# Designing a minibinder against a Bro-N domain-containing protein

Target sequence: MKKNIEKQHHQTFENLKQTNTDGMEFWFARDLQAVLDYSSWDKFKRVINKAIKSCANSGQRPENHFSQVVKMVSIGSGAEREIEDHQLSRYACYLIVQNADPSKPIIANGQTYFAIQTRRQELADDEVFQKLKEDEKRLFLRNELKEHNKQLVEAAQQAGVETTLDFAVFQNHGYKGLYGGLDAKGIHQRKKLKKSQKILDHMGSTELAANLFRATQTEEKLRRENTQGKAKANLTHYEVGAKVRQTIKELGGTMPEDLPSPQKGIGQLEREQKKLEEK

Starting design: DDDDDDEGLTPEERAAKRRRRAGNREGLAQLAALAKQGPLTPEEIRLIKALFAPNGSYIIFFAVKYFFGSAKKVLQAAKKLMPYFLDDFDQ

The predicted pose of the binder on its target:
Amino acid sequence: MKKNIEKQHHQTFENLKQTNTDGMEFWFARDLQAVLDYSSWDKFKRVINKAIKSCANSGQRPENHFSQVVKMVSIGSGAEREIEDHQLSRYACYLIVQNADPSKPIIANGQTYFAIQTRRQELADDEVFQKLKEDEKRLFLRNELKEHNKQLVEAAQQAGVETTLDFAVFQNHGYKGLYGGLDAKGIHQRKKLKKSQKILDHMGSTELAANLFRATQTEEKLRRENTQGKAKANLTHYEVGAKVRQTIKELGGTMPEDLPSPQKGIGQLEREQKKLEEK
Amino acid sequence: DDDDDDEGLTPEERAAKRRRRAGNREGLAQLAALAKQGPLTPEEIRLIKALFAPNGSYIIFFAVKYFFGSAKKVLQAAKKLMPYFLDDFDQ
């Protein structure tokens, strides 16, 4: 029953959506006032003004989200009167709800509902982010993996992984979990790499992200559970890798060993990026 | 009126902060695309809000990279992984 009431309120909000001639969605503030259970336009206008300020403070242009308009309404006996209104973007509706009275149940539900779309708008998704090239994503992820591998090594040392051989075994358990039984040597052979080439330097951004997630989650789990014993540390690394792999399989994703292997190594990409930054 | 997040940061520190923000936007763009495909359940909204917690961002980032172009699968991956890795999320 509680979920049905929340679903009904969200459907009412979406039913108030208008579309202009360019296909852009918008809402009238007077309609939103009624849905949000505000009886006073003056009180609701204070919420709108707070939302406009929040929009500007987030680096967004308020004129793209709040458009003041005039609406004619009937007051009886054929008479009409002008009232003010606003055309609101979905992002504007989110900001209004965030600045509204949270003791109202409809406001609390609305704050949860708007989080995804409006956070994208609030963070000001720009063309640079959408145009990040694969090589730039690889460099970013490889650097993150390098740093988190240091932290993973530290957590493994605290759990009892000590010798160079111990660390090789520990790392291979993670790979075997994630790569369906392949260790570093098997991955190297599958990528057809030369002896001087390293597997982490020949991963695309998708494969690097999987390994970064494996490394960060293994480190966190070892520390959180205060794992003691290198055999337990090895098993933990394997289990984290295997859980990630099983999730990829269940959702129909491409297994890590089947992802493309870039020919350019990370070192080559770093040199090329450094030359561009020096111009 | 008083935005001093960058106060005391060197130009290099500001650049690193901007790069980190840019790196996270791909994940948010995928989640925003999910929101445009129709209403989300309250559970889905709660999961997405939780993914901005420190450990949750890596789940989103991994899921986005693996399931790019399939926003529903991003949320399904988050749902499957959050109980295993984020104990506080289950509570």

All structures and binding effects below come from a model, and none has been tested experimentally.

## The hydrophobic face of the binder

Ala35→Tyr + Leu81→Met produces a predicted loss in binding. Binder Ala35, in helix 1, has no stable partner, whereas Leu81, in helix 4, rests against target Phe213 and Thr247. The variant cannot be placed reliably on the target. Flexible methionine may fill that space less well than branched leucine, but the bulky new tyrosine could also be responsible.

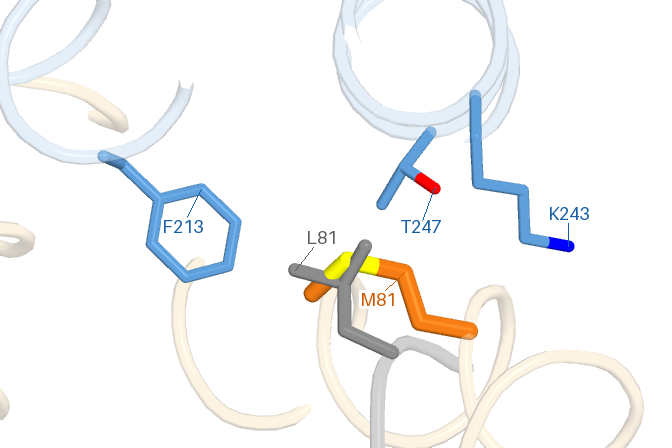
Leu81→Met near target Phe213, Lys243 and Thr247, with the old side chain gray, the new one orange and target residues blue. The close-ups each come from a single predicted structure, whose polar contacts are dashed; the description keeps to bonds found in a majority of the models.

A predicted loss also follows Ala32→Asn + Tyr66→Phe. Binder Ala32 only grazes target Ile116. Tyr66, in helix 3, lies against target Thr206, Ala210, Ile248 and Leu259 and hydrogen-bonds to the backbone of Thr254. Phenylalanine lacks the hydroxyl for that bond, a plausible cause, although the variant's placement is too uncertain to confirm it.

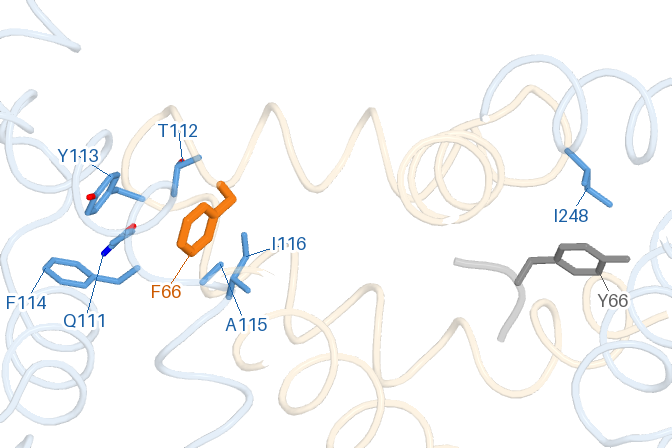
Tyr66→Phe overlaid on the parent's pose, with target Gln111 through Ile116 and Ile248.

Leu31→Val + Ile59→Val gives a predicted loss, with no dependable binding mode. Binder Leu31 brushes target Ile116, and Ile59, in helix 3, meets target Phe213. Each substitution removes a carbon, which may loosen packing at the interface or within the binder. The starting design remains the parent.

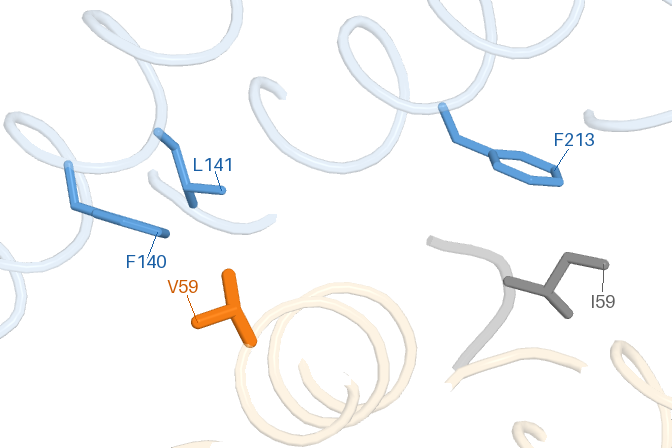
Ile59→Val overlaid on the parent's pose, with target Phe140, Leu141 and Phe213.

## Helix 1 and the edge of helix 3

Leu28→Val yields a predicted gain and becomes the parent. The binder repositions, and this helix 1 residue trades a glancing contact with target Arg120 for one with Leu123. The gain belongs to this single substitution, but such marginal contacts do not explain it.

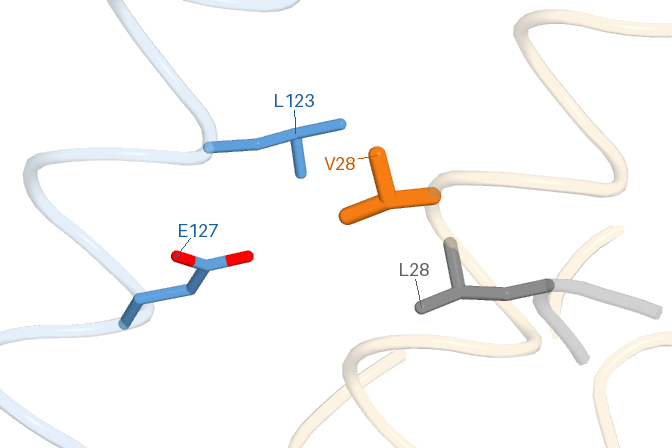
Leu28→Val in the variant's pose, with target Leu123 and Glu127.

Tyr58→Arg + Lys65→Arg, both in helix 3, brings a predicted gain and is carried forward. Binder Arg58 keeps the tyrosine's contacts with target Phe213 and Thr216 but not its hydrogen bond to His148. Arg65 gives up target Ser205, including a hydrogen bond, and Thr206; it retains Ala209 and leans on Lys137 despite their like charges. As the binder moves, its Tyr66 picks up target Leu259 and its Phe67 reaches target Ile248. Better hydrophobic seating may outweigh the missing hydrogen bonds.

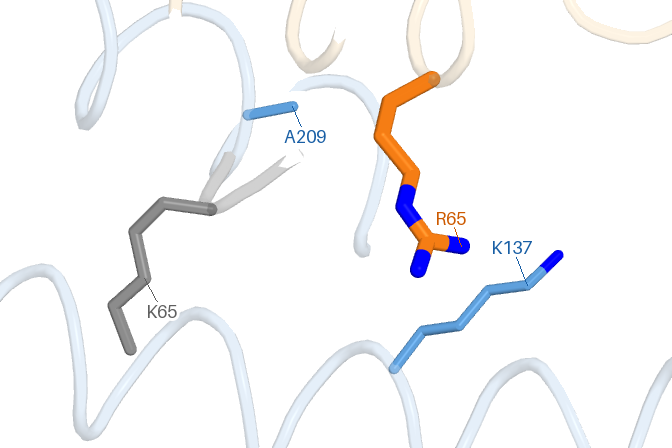
Lys65→Arg in the variant's pose, with target Lys137 and Ala209.

Gln30→Leu + Phe61→Asn makes a predicted gain and supplies the next parent. Binder position 30 has no lasting target contact in either form. Phe61, in helix 3, sits against target Leu141, while Asn61 only skims target Asp126. In the adjusted pose, binder Arg58 leaves target Phe213, and Arg65 takes over Leu141 and escapes the like charge of Lys137. The smaller asparagine may make room for this rearrangement, though its effect is not isolated.

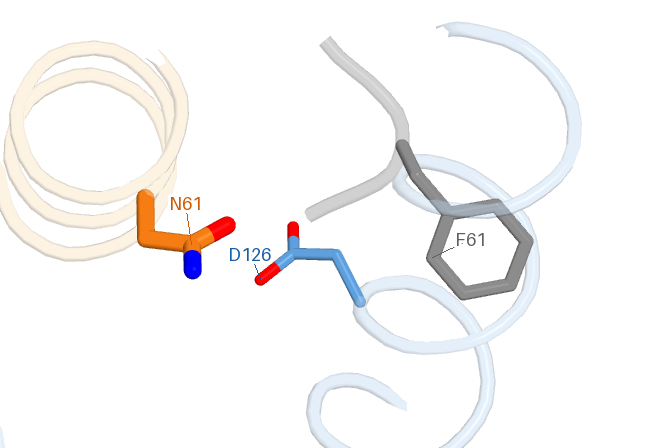
Phe61→Asn in the variant's pose, with target Asp126.

## Helix 2 and positions outside the contact surface

Lys49→Ala + Leu51→Lys, both in helix 2, registers a predicted gain and is retained. Binder Leu51 rests on target Arg119, whereas neither Lys51 nor either residue at 49 holds a target contact. The binder resettles: its Ala16 meets target Thr21, its Arg19 forms a salt bridge with target Asp22, and its Pro42 meets target Glu127. The benefit therefore appears indirect, through a wider footprint.

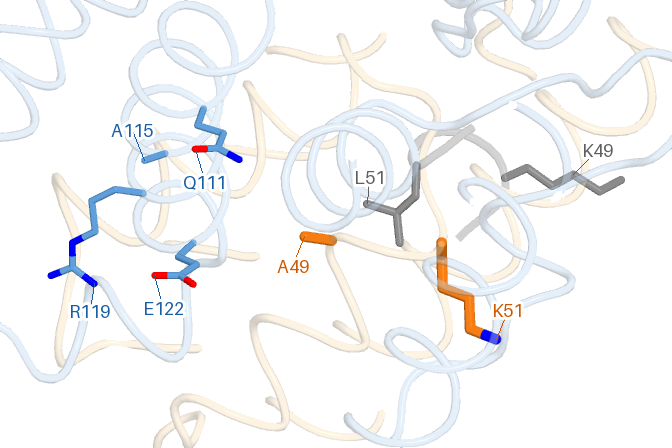
Lys49→Ala + Leu51→Lys, with target Gln111, Ala115, Arg119 and Glu122.

Leu47→Ala + Leu75→Tyr causes a large predicted loss. Neither binder position, in helices 2 and 4 respectively, engages the target before or after. Nevertheless the binder moves, separating its Ile45 from target Asp126 and its Asn55 from target Glu220, and breaking the salt bridge between its Asp87 and target Arg224. Altered packing within the binder could account for these distant effects.

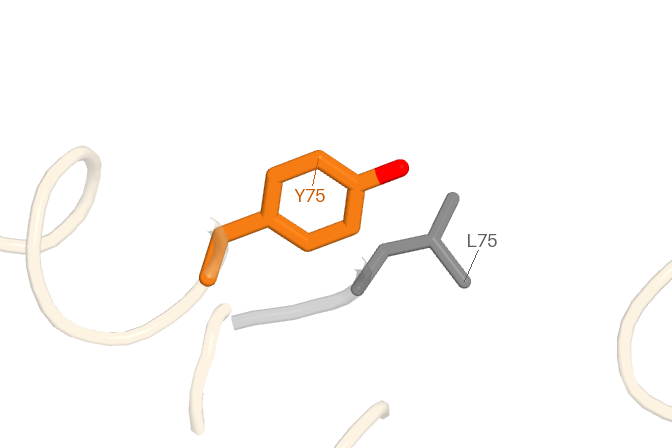
Leu75→Tyr in the variant's pose, with no target residue near enough to draw.

## Helix 4 and the preceding loop

With Gln37→Glu + Tyr84→Phe, the predicted loss is large and the binding mode is unresolved. Binder Gln37, in helix 1, has no regular target partner, and Tyr84, in helix 4, lies along target Lys243. The pair adds a negative charge and removes a hydroxyl, but the parent's contacts offer no clear explanation.

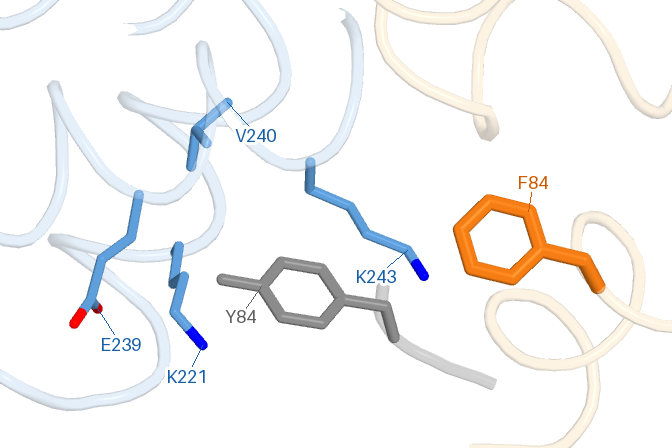
Tyr84→Phe overlaid on the parent's pose, with target Lys221, Glu239, Val240 and Lys243.

Ala16→Arg + Arg20→Ala + Lys80→Gln incurs a large predicted loss, and no trustworthy complex emerges. In helix 1, binder Ala16 contacts target Thr21, while Arg20 hydrogen-bonds to that residue's backbone and rests on Asp22. Binder Lys80 runs along target Thr247 and Leu251 and pairs with Glu250. Neutral glutamine cannot form that salt bridge, and alanine cannot match arginine's reach, so either patch could be disrupted.

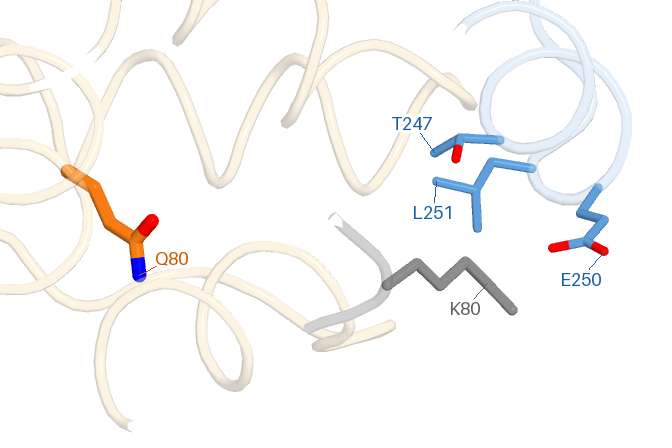
Lys80→Gln overlaid on the parent's pose, with target Thr247, Glu250 and Leu251.

Phe68→His + Lys80→Leu likewise shows a large predicted loss, without a reliable pose. Binder Phe68, in the loop after helix 3, only just reaches target Thr206. Leucine at binder position 80 offers a nonpolar surface but no charge for target Glu250. Both variants lacking Lys80 lose heavily, suggesting that its charge matters, although neither changes it alone.

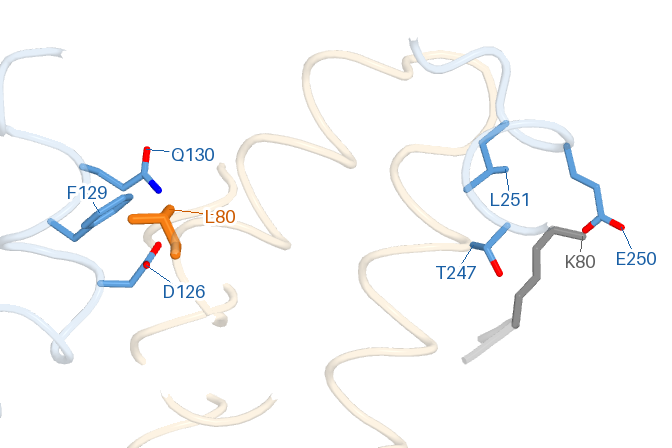
Lys80→Leu overlaid on the parent's pose, with target Asp126, Phe129, Gln130, Thr247, Glu250 and Leu251.

Leu47→Ala + Phe68→His + Tyr84→Phe delivers a predicted gain and becomes the parent. Binder His68 turns a faint contact with target Thr206 into a hydrogen bond, a plausible source of the gain. Binder Phe84 still lies along target Lys243, Ala47 stays clear of the target, and Ile45 adds target Gln130. Each substitution appeared earlier in a losing variant, so suspicion falls on their former partners, Leu75→Tyr, Lys80→Leu and Gln37→Glu, or on those particular combinations.

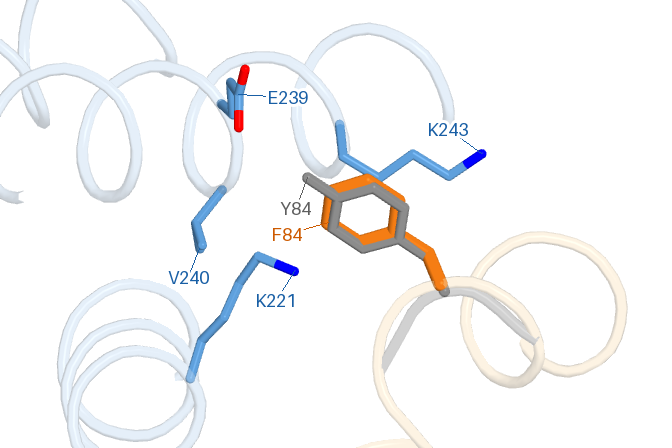
Tyr84→Phe, with target Lys221, Glu239, Val240 and Lys243.

## The interface core and its charged rim

Arg46→Asn + Phe62→Lys leads to a large predicted loss and leaves the binder's position undetermined. Binder Arg46, in helix 2, forms a salt bridge with target Asp125 and contacts Glu127. Binder Phe62, in helix 3, nests among target Ala209, Ala210, Phe213, Val244 and Ile248. Burying lysine in that nonpolar pocket is probably costly, and asparagine cannot replace the salt bridge.

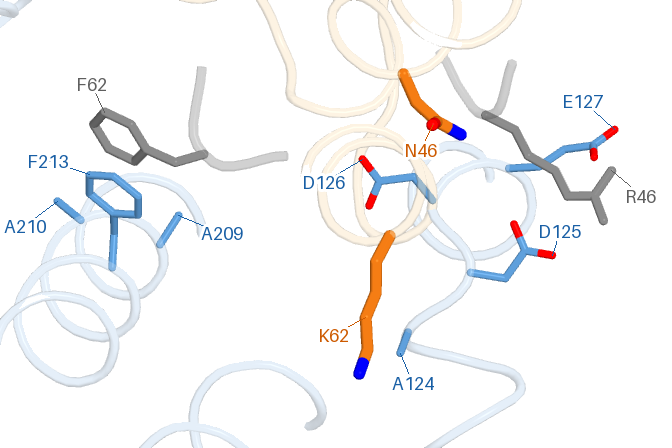
Arg46→Asn + Phe62→Lys overlaid on the parent's pose, with target Ala124 through Glu127, Ala209, Ala210 and Phe213.

For Ile59→Trp + Asp87→Glu, the result is a large predicted loss. Binder Trp59 still meets target Phe213. In the binder's C-terminal loop, Glu87 touches target Arg224 but lacks the salt bridge that aspartate makes. Binder Phe84 gains target Lys221 and Val240, while binder Glu43, Ile45 and Asn61 lose target Glu127, Gln130 and Asp126, respectively. The bulky tryptophan may strain the fit, and the longer acid may be poorly aligned for pairing.

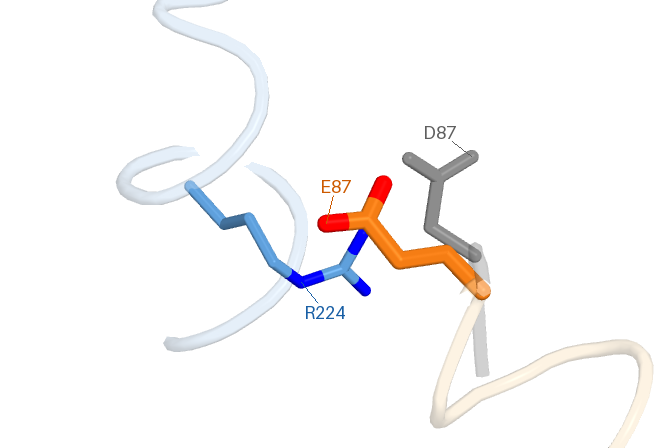
Asp87→Glu in the variant's pose, with target Arg224.

## The assembled interface

The best design is the Leu47→Ala + Phe68→His + Tyr84→Phe variant, which also inherits Leu28→Val, Gln30→Leu, Lys49→Ala, Leu51→Lys, Tyr58→Arg, Phe61→Asn and Lys65→Arg. It shows a large predicted gain over the starting design, and its interface is modelled with confidence.

Final design: DDDDDDEGLTPEERAAKRRRRAGNREGVALLAALAKQGPLTPEEIRAIAAKFAPNGSRIINFAVRYFHGSAKKVLQAAKKLMPFFLDDFDQ

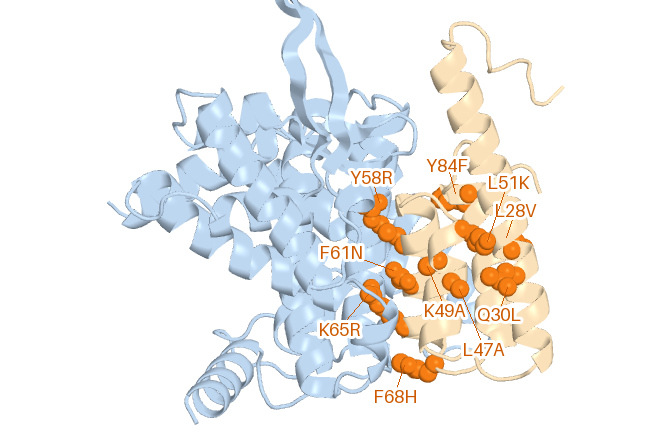
The final complex, with the target pale blue, the binder pale orange and side chains that differ from the start as orange spheres.

## What the target wants

The predictions favor a hydrophobic core supplied by binder helices 3 and 4. Phe62 fills the nonpolar pocket, while Ile59, Leu81 and Phe85 surround target Phe213, and Phe67 covers target Ile248 and Leu251. Tyr66 adds both an aromatic ring and a hydroxyl for the backbone of target Thr254. Either tyrosine or phenylalanine can serve at binder position 84.

Around this core, the predictions favor complementary charges: binder Arg19, Arg46, Arg65 and Lys80 pair with target Asp22, Asp125, Asp126 and Glu250, respectively, and binder Asp87 pairs with target Arg224. Polar side chains suit binder positions 61 and 68, with His68 hydrogen-bonding to target Thr206.

The predictions argue against a charge at binder position 62, a change of size at 59, removal of the Tyr66 hydroxyl, and neutral residues at 46 or 80. They also caution against methionine at 81, glutamate at 37 or 87, and tyrosine at 75, even though 37 and 75 make no stable target contact. All these cautions come from combined substitutions and remain inferences.